The target is molybdenum cofactor guanylyltransferase from Alphaproteobacteria: MIYNSLCIIIAGGKGSRLDGKGKLNQTFKNNKTLLEQVYNKVKNQFTYVAVNVNSKKSSTKLKLEIVYDRFSDNIGPLAGIHAALCLGNEKLGENGYVCVVPVDTPFLPKDLGKRFYNNIFKNNSEVVFARSGNRVHPTVGLWKNNIKTKLEYSINKGIRKIDKFTASLKVSYEEWTINKIDPFYNINNHEDLNKAKKMTTFFK

The starting design is an 83-residue minibinder: MIKLSVKKEKLKDSVIYEIDVDGEKKTVKVESKMLGIYVEDDGEEASVNVFIRSDKNVFEFVFKLKDKKNLKKLAKKAQKLSN

The predicted pose of the binder on its target:
């Protein structure tokens, strides 16, 4: 547990590659949703956990704080990151941090918070992203809350991609080893979902 | 109740930091641009983790805590003392 810390689970999006259902309520394993699986991975790592959705039409069975996008649905992943930074500034102030994770990564590591805080402090970076298997996972990161104004400026200038926004920031990376399951494996469709379920059964 | 304090003494080309966690003191002289402090509990032990950075050096101190009282208040103070 990192004390006085915040994690936002990004569950935004109107459509899903999973049967047209929202990823928020998609069943994964043991009658638990993807949201419940990701929440179980982060709930003992961060003091506060909230869910980002893109509109007030979304709901969840979990009794979690919900944050809505302030920008339109057409700006992509930066909308969810912006919502996370807004809540991060509100709860922790501009010198605090917010961890952002997607709802479609059910295998998140149990040391995510610890390794991110150690890394971002060692490097004095504005953001740290997860890496595994020589791939950066820009949807899994810890962001300094004071970048909110820079993000708003970038969005208003028409920037929509994370890498374009972070090109002018101090960025660091934390590498996890892939032993059996990639901790940042994404579930984008039914094939991925079934593969992920088999991985949890096979590697018990 | 666990106490956390930071004393800063600015010199011409450096800063002297004294970090005091419940009577355990660490002192460093550095051209500091950053002080970062966070509180962690790994399930077995709680700690105060301190990072002091200059352009050339990173100093890290880990203060292991004797108990887990007031960790939430301690963490809020740690963030206020960070820059």
């Amino acid at each position: 547990m990192i004390y006085n810390s915040l994690c936002i689970i990004i569950a935004g999006g109107k459509g899903s590659r999973l049967d047209g259902k929202g990823k928020l309520n998609q069943t994964f394993k043991n009658n638990k949703t993807l949201l419940e699986q990701v929440y179980n991975k982060v709930k003992n790592q961060f003091t506060y956990v909230a869910v980002n959705v893109n509109s007030k039409k979304s709901s969840t069975k979990l009794k979690l704080e919900i944050v809505y996008d302030r920008f339109s649905d057409n700006i992509g992943p930066l909308a969810g990151i912006h919502a996370a930074l807004c809540l991060g500034n509100e709860k922790l102030g501009e010198n605090g941090y917010v961890c952002v994770v997607p709802v479609d990564t059910p295998f998140l590591p149990k040391d995510l918070g610890k390794r991110f805080y150690n890394n971002i402090f060692k490097n004095n970076s504005e953001v740290v992203f997860a890496r595994s298997g020589n791939r950066v996972h820009p949807t899994v990161g810890l962001w300094k809350n004071n970048i909110k104004t820079k993000l708003e400026y970038s969005i208003n200038k028409g920037i929509r991609k994370i890498d374009k926004f972070t090109a002018s920031l101090k960025v660091s990376y934390e590498e996890w080893t892939i032993n059996k399951i990639d901790p940042f494996y994404n579930i984008n469709n039914h094939e991925d979902l079934n593969k992920a379920k088999k991985m949890t059964t096979f590697f018990k | 109740m666990i106490k956390l304090s930071v004393k800063k003494e600015k010199l011409k080309d450096s800063v002297i930091y004294e970090i005091d966690v419940d009577g355990e003191k660490k002192t460093v002289k550095v051209e500091s641009k950053m002080l970062g402090i966070y509180v962690e509990d790994d399930g077995e032990e709680a700690s105060v983790n301190v990072f002091i950075r200059s352009d050339k050096n990173v100093f890290e101190f880990v203060f292991k805590l004797k108990d887990k009282k007031n960790l939430k208040k301690l963490a809020k103070k740690a963030q206020k003392l960070s820059n």

The site combines the target's N-terminal residues, Met1 to Asn4, with a helical face bearing Lys114, Tyr117, Asn118, Phe121 and Lys122. The binder's fourth strand pairs with the N-terminal stretch, its sheet covers the helical face, and its helix lies by target Tyr3, Asn4 and Leu92. All structures and effects here come from computation, not experiment.

Problem: Is the Lys72Leu variant predicted to bind the target more strongly than the starting design?

Solution: Yes, it appears to bind more strongly. On the binder's helix, Lys72 rests against target Tyr3, whereas leucine rests against Asn4. A compact, uncharged side chain may fit this edge better, even though binder Glu40 loses contact with target Ile2. This design becomes the running best.

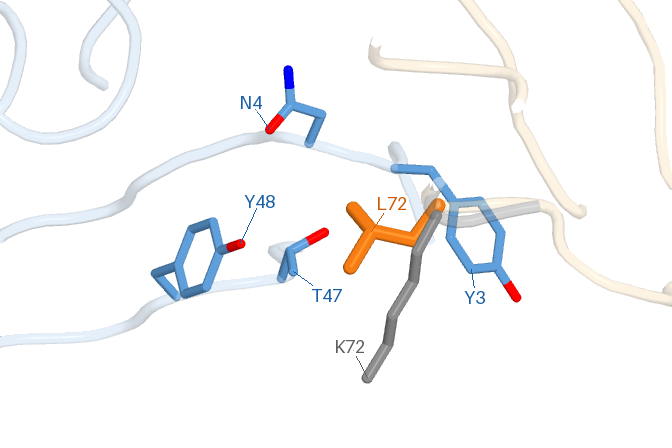
Lys72Leu near target Tyr3 and Asn4, with the old side chain gray, the new one orange and target residues blue. In every panel, a dashed line is a polar contact in that particular model; the text counts only contacts that most of the models share.

Problem: If the running best carried Asp41Glu + Ala75Asp, would it be expected to lose grip on the target?

Solution: Yes, its predicted grip loosens sharply, and the model cannot place the binder reliably. In the running best, Asp41 forms a backbone hydrogen bond with target Met1, and both it and Ala75 touch Tyr3. A carboxylate replacing the small methyl group beside that ring is a plausible cause, but neither substitution is tested alone.

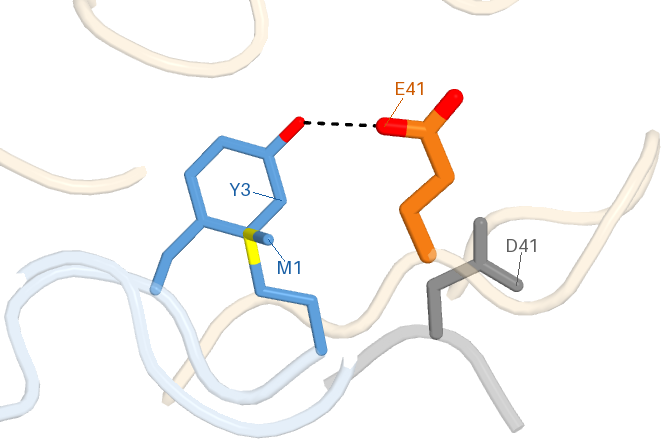
Asp41Glu with target Met1 and Tyr3.

Problem: What happens to predicted binding when the binder carries Met34Asp + Phe51Leu + Arg53Phe?

Solution: Binding probably deteriorates greatly, and no dependable complex emerges. Binder Met34 and Phe51 normally cover target Phe121, while Arg53 hydrogen-bonds to the backbone of Lys122. Adding a charge and removing a ring beside Phe121 may spoil a nonpolar patch, though the three effects cannot be separated.

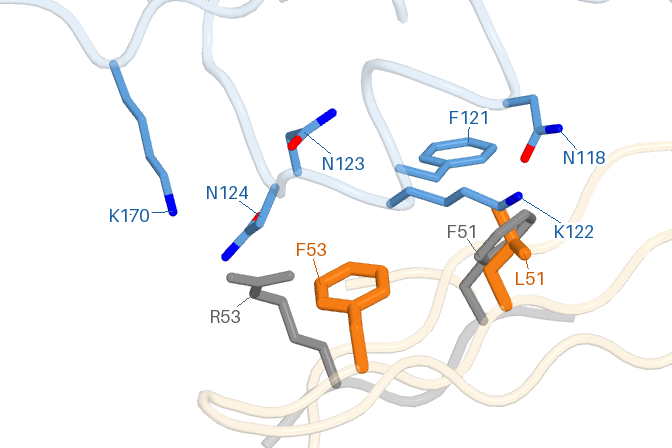
Arg53Phe and Phe51Leu near target Asn118, Phe121, Lys122 and Asn123.

Problem: True or false: Tyr38His + Lys76Pro would boost the binder's predicted affinity.

Solution: False; computed affinity drops steeply, leaving the binder's position uncertain. Tyr38 had nestled among target Ile2, Tyr117 and Phe121, and Lys76 had touched Asn4. Histidine is smaller and more polar than tyrosine, and proline tends to disrupt a helix, so either could be responsible.

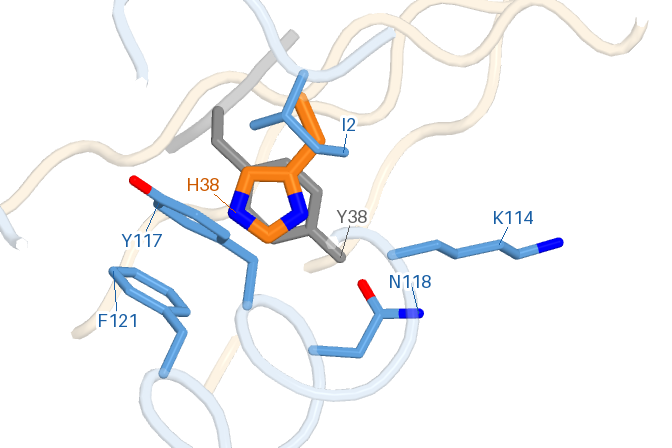
Tyr38His with target Ile2, Tyr117 and Phe121.

Problem: Is the Phe51Glu + Gln79Asp variant predicted to bind more strongly?

Solution: No, it appears to bind far more weakly. Glu51 still reaches target Phe121 and Lys122, even hydrogen-bonding to the latter's backbone, but lacks the ring's contact with Asn118. On the binder's helix, Asp79 retains glutamine's hydrogen bond to target Asn4 and loses the one to the Leu92 backbone. The new bond seemingly cannot offset these losses.

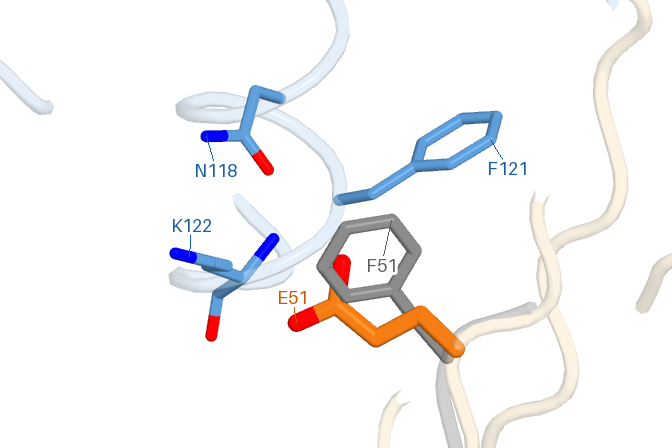
Phe51Glu with target Asn118, Phe121 and Lys122.

Problem: Would a Gly36Ile + Asp41Leu + Leu71Val variant be expected to lose grip?

Solution: Yes, its modelled grip loosens greatly. Ile36 presses on target Phe121, which glycine only grazes, and positions 41 and 71 keep their contacts. Elsewhere, however, binder Tyr38, Arg53 and Val58 part from target Tyr117, Asn123 and Lys122, respectively. The added bulk at 36 may lift the sheet away, although it is not tested separately.

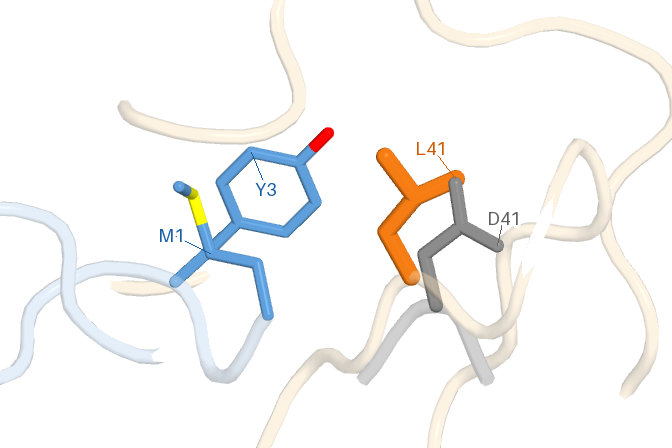
Asp41Leu with target Met1 and Tyr3.

Problem: What happens to predicted binding with Phe51Asp?

Solution: Binding probably deteriorates greatly. From the fifth strand, phenylalanine spans target Asn118, Phe121 and Lys122, but aspartate reaches only Phe121. This single substitution suggests that a short, charged group cannot replace the broad ring, even with a target lysine nearby.

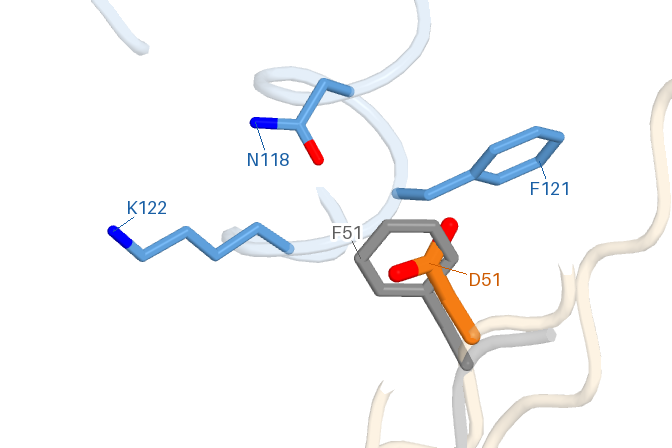
Phe51Asp with target Asn118, Phe121 and Lys122.

Problem: True or false: Asp42Met would raise predicted affinity.

Solution: False; computed affinity stays about level. In a binder loop, Asp42 only brushes target Lys114, while methionine lies against it. The extra packing may merely balance the loss of a negative charge near the lysine. The running best still carries only Lys72Leu.

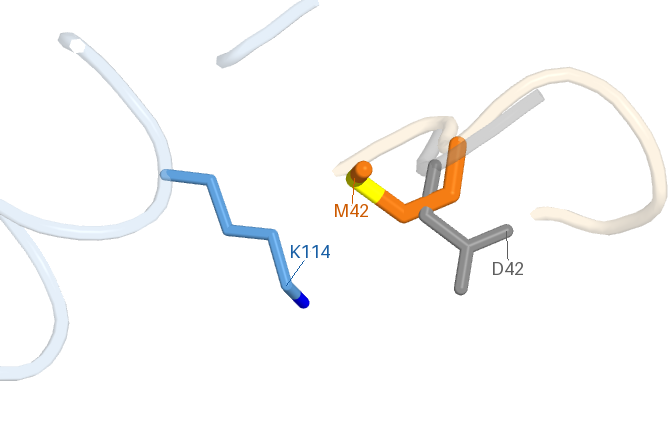
Asp42Met with target Lys114.

Problem: Is the Tyr38Phe + Arg53Val variant predicted to bind more strongly?

Solution: Yes, it appears to bind more strongly. Phe38 keeps the contacts with target Ile2, Tyr117 and Phe121, so the hydroxyl seems dispensable. Val53 gives up arginine's hydrogen bond, touches target Lys122 and Asn124, and removes a positive charge near target Lys170. Less repulsion or a more nonpolar ring could explain the gain, which comes despite the loss of binder Glu60's salt bridge to Lys122. Both substitutions join the running best.

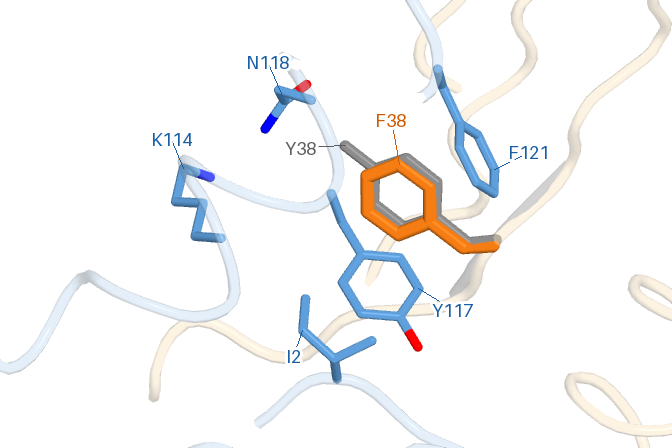
Tyr38Phe with target Ile2, Tyr117 and Phe121.

Problem: If the binder carried Gln79Asn, would it be expected to lose grip?

Solution: No, its predicted grip stays much the same. In the current model, Gln79 only skims target Asn4, Leu92, Asn95 and Gly96. The shorter amide hydrogen-bonds to the Leu92 backbone, but such a bond at an edge may be worth little more than one to water. Gln79 stays.

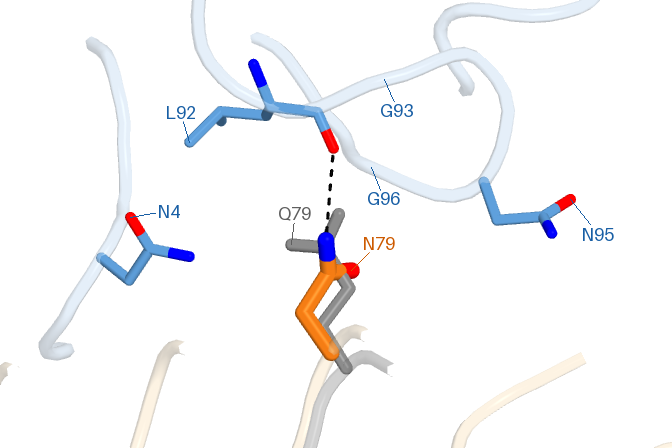
Gln79Asn near target Asn4, Leu92, Asn95 and Gly96.

Problem: What happens to predicted binding with Gln79Arg?

Solution: Binding probably stays level. The longer arginine reaches target Asn95 and Gly96 and hydrogen-bonds to the Asn95 backbone. These contacts may only repay the cost of restraining a flexible side chain, and the running best is unchanged.

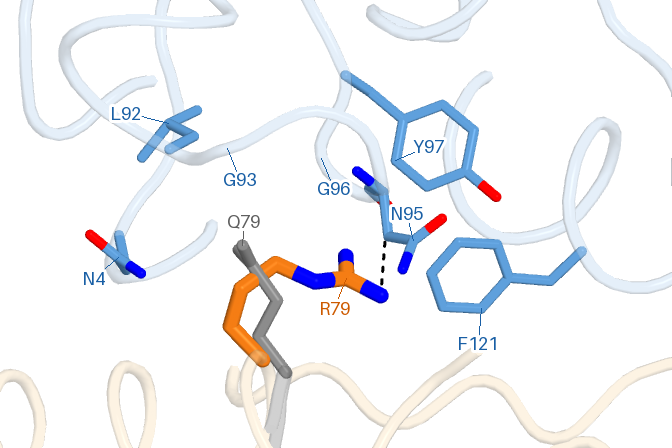
Gln79Arg near target Leu92, Asn95 and Gly96.

Problem: True or false: Val39Phe + Glu40Asp + Leu72Met would boost predicted affinity.

Solution: False; computed affinity goes down. Phe39 preserves valine's backbone pairing and packing with target Tyr3, and Asp40 preserves the salt bridge to Lys114. Met72 extends beyond target Asn4 to Thr47 and Tyr48. With contacts kept or added, the interface offers no clear explanation for the decline.

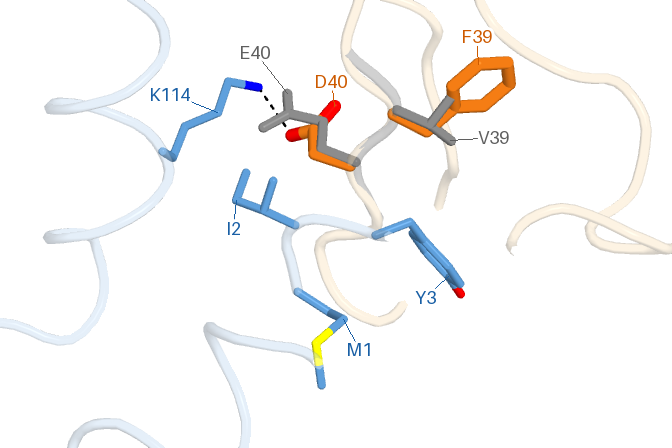
Glu40Asp and Val39Phe with target Ile2, Tyr3 and Lys114.

Problem: Is the Val39Leu + Lys76Arg + Gln79Lys variant predicted to bind more strongly?

Solution: No, it appears to bind much more weakly. Leu39 still pairs with target Tyr3, Arg76 trades contact with Asn4 for a hydrogen bond to Tyr48, and Lys79 bonds to the Leu92 backbone. These contacts do not account for the drop. Like the previous design, this one replaces Val39, so its strand-favoring branched shape may matter, though that is unproven.

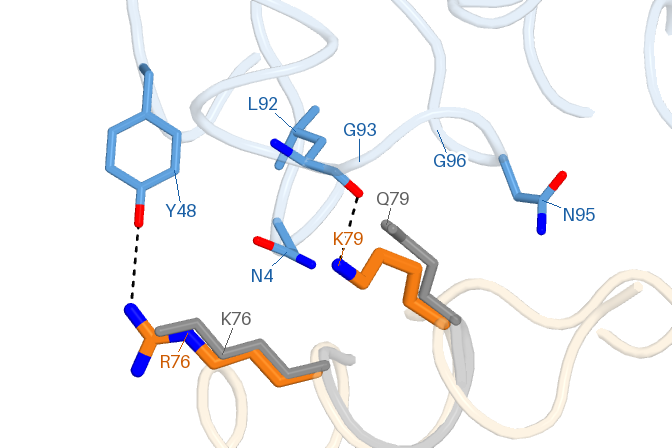
Gln79Lys and Lys76Arg near target Asn4, Tyr48 and Leu92.

Problem: Would a Glu40Ile + Asn49Tyr + Phe51Tyr variant be expected to lose grip?

Solution: No, its predicted grip tightens. Ile40 surrenders the salt bridge to target Lys114 but packs against both that residue and Ile2. Tyr49 lightly touches Lys114 and Asn118, where asparagine had no lasting contact. Tyr51 keeps the ring's packing and adds a hydrogen bond to Asn118. Broader nonpolar coverage and the new bond may both help, and all three substitutions enter the running best together.

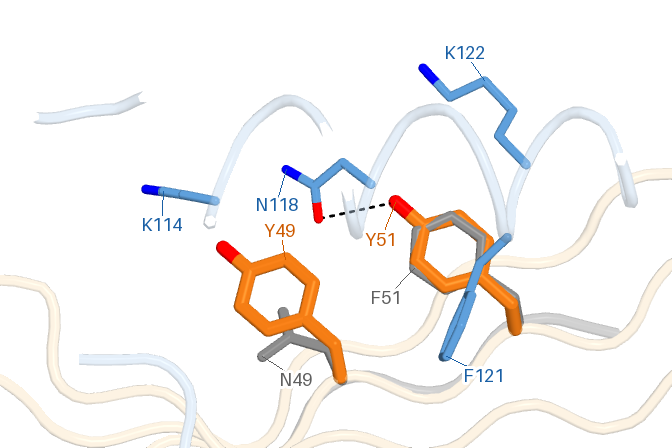
Phe51Tyr and Asn49Tyr with target Lys114, Asn118, Phe121 and Lys122.

Problem: What happens to predicted binding when this running best carries Gln79Asn?

Solution: Binding probably stays level again. Gln79 now hydrogen-bonds to target Asn4 and the Leu92 backbone, and asparagine keeps only the latter bond. The bond to Asn4 therefore seems to contribute little. Glutamine is retained.

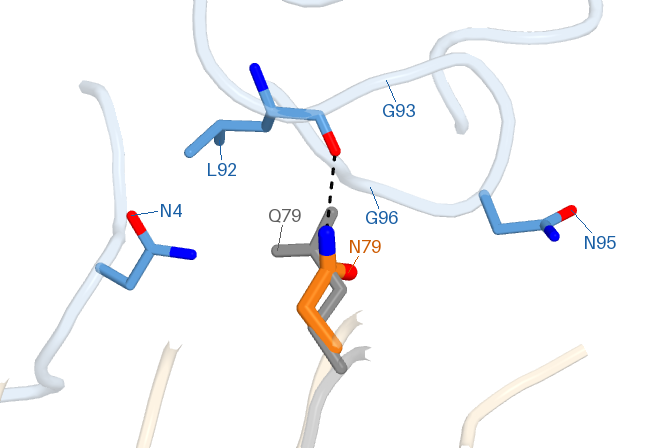
Gln79Asn with target Asn4 and Leu92.

Problem: True or false: Ile16Glu would increase predicted affinity.

Solution: False; computed affinity is essentially unchanged. Position 16 lies on the binder's second strand, where neither residue makes steady contact with the target, which probably explains the indifference. Binder Phe38 loses contact with target Ile2 without evident cost. The substitution is not kept.

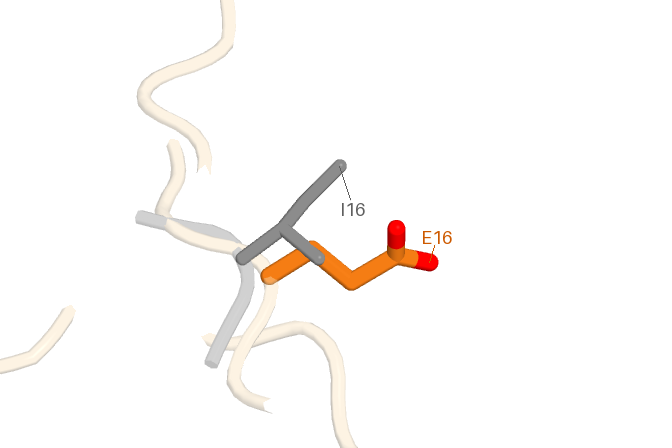
Ile16Glu, with no target residue near enough to show.

The best design overall carries Tyr38Phe + Glu40Ile + Asn49Tyr + Phe51Tyr + Arg53Val + Lys72Leu. It has a confidently modelled interface and is predicted to bind far more strongly than the starting design.

Its sequence is: MIKLSVKKEKLKDSVIYEIDVDGEKKTVKVESKMLGIFVIDDGEEASVYVYIVSDKNVFEFVFKLKDKKNLLKLAKKAQKLSN

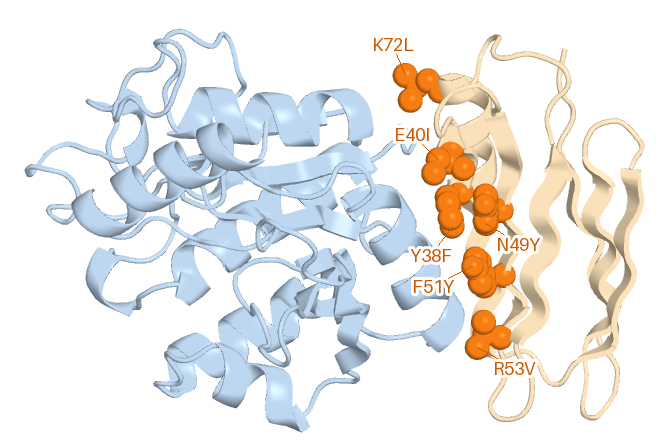
The whole final complex, with the target pale blue, the binder pale orange and the side chains that differ from the start as orange spheres.

Against this target, the predictions favor nonpolar and aromatic coverage of Ile2, Tyr117 and Phe121. Binder Met34, Phe38 and Ile40 supply it, together with a ring at 51 that also spans target Asn118 and Lys122. The best design has tyrosine there, hydrogen-bonded to Asn118, along with Tyr49 and an uncharged Val53, though their separate contributions are unknown. Target Lys114 need not pair with an acid at 40, and in the final model it forms a salt bridge with binder Asp42.

At the target's N-terminus, the predictions favor keeping backbone pairing from binder Val39 and Asp41 to Tyr3 and Met1. Binder Leu71 and Ala75 flank Tyr3, and leucine is preferred to lysine at 72, beside Asn4. Position 79 tolerates glutamine, asparagine or arginine.

The clearest thing to avoid is a short acid in place of the ring at 51. Evidence from combined substitutions also cautions against charge at 34 or 75, bulk at 36, histidine at 38, larger residues at 39 and proline in the helix. Extra contacts around the rim do not by themselves improve predicted binding.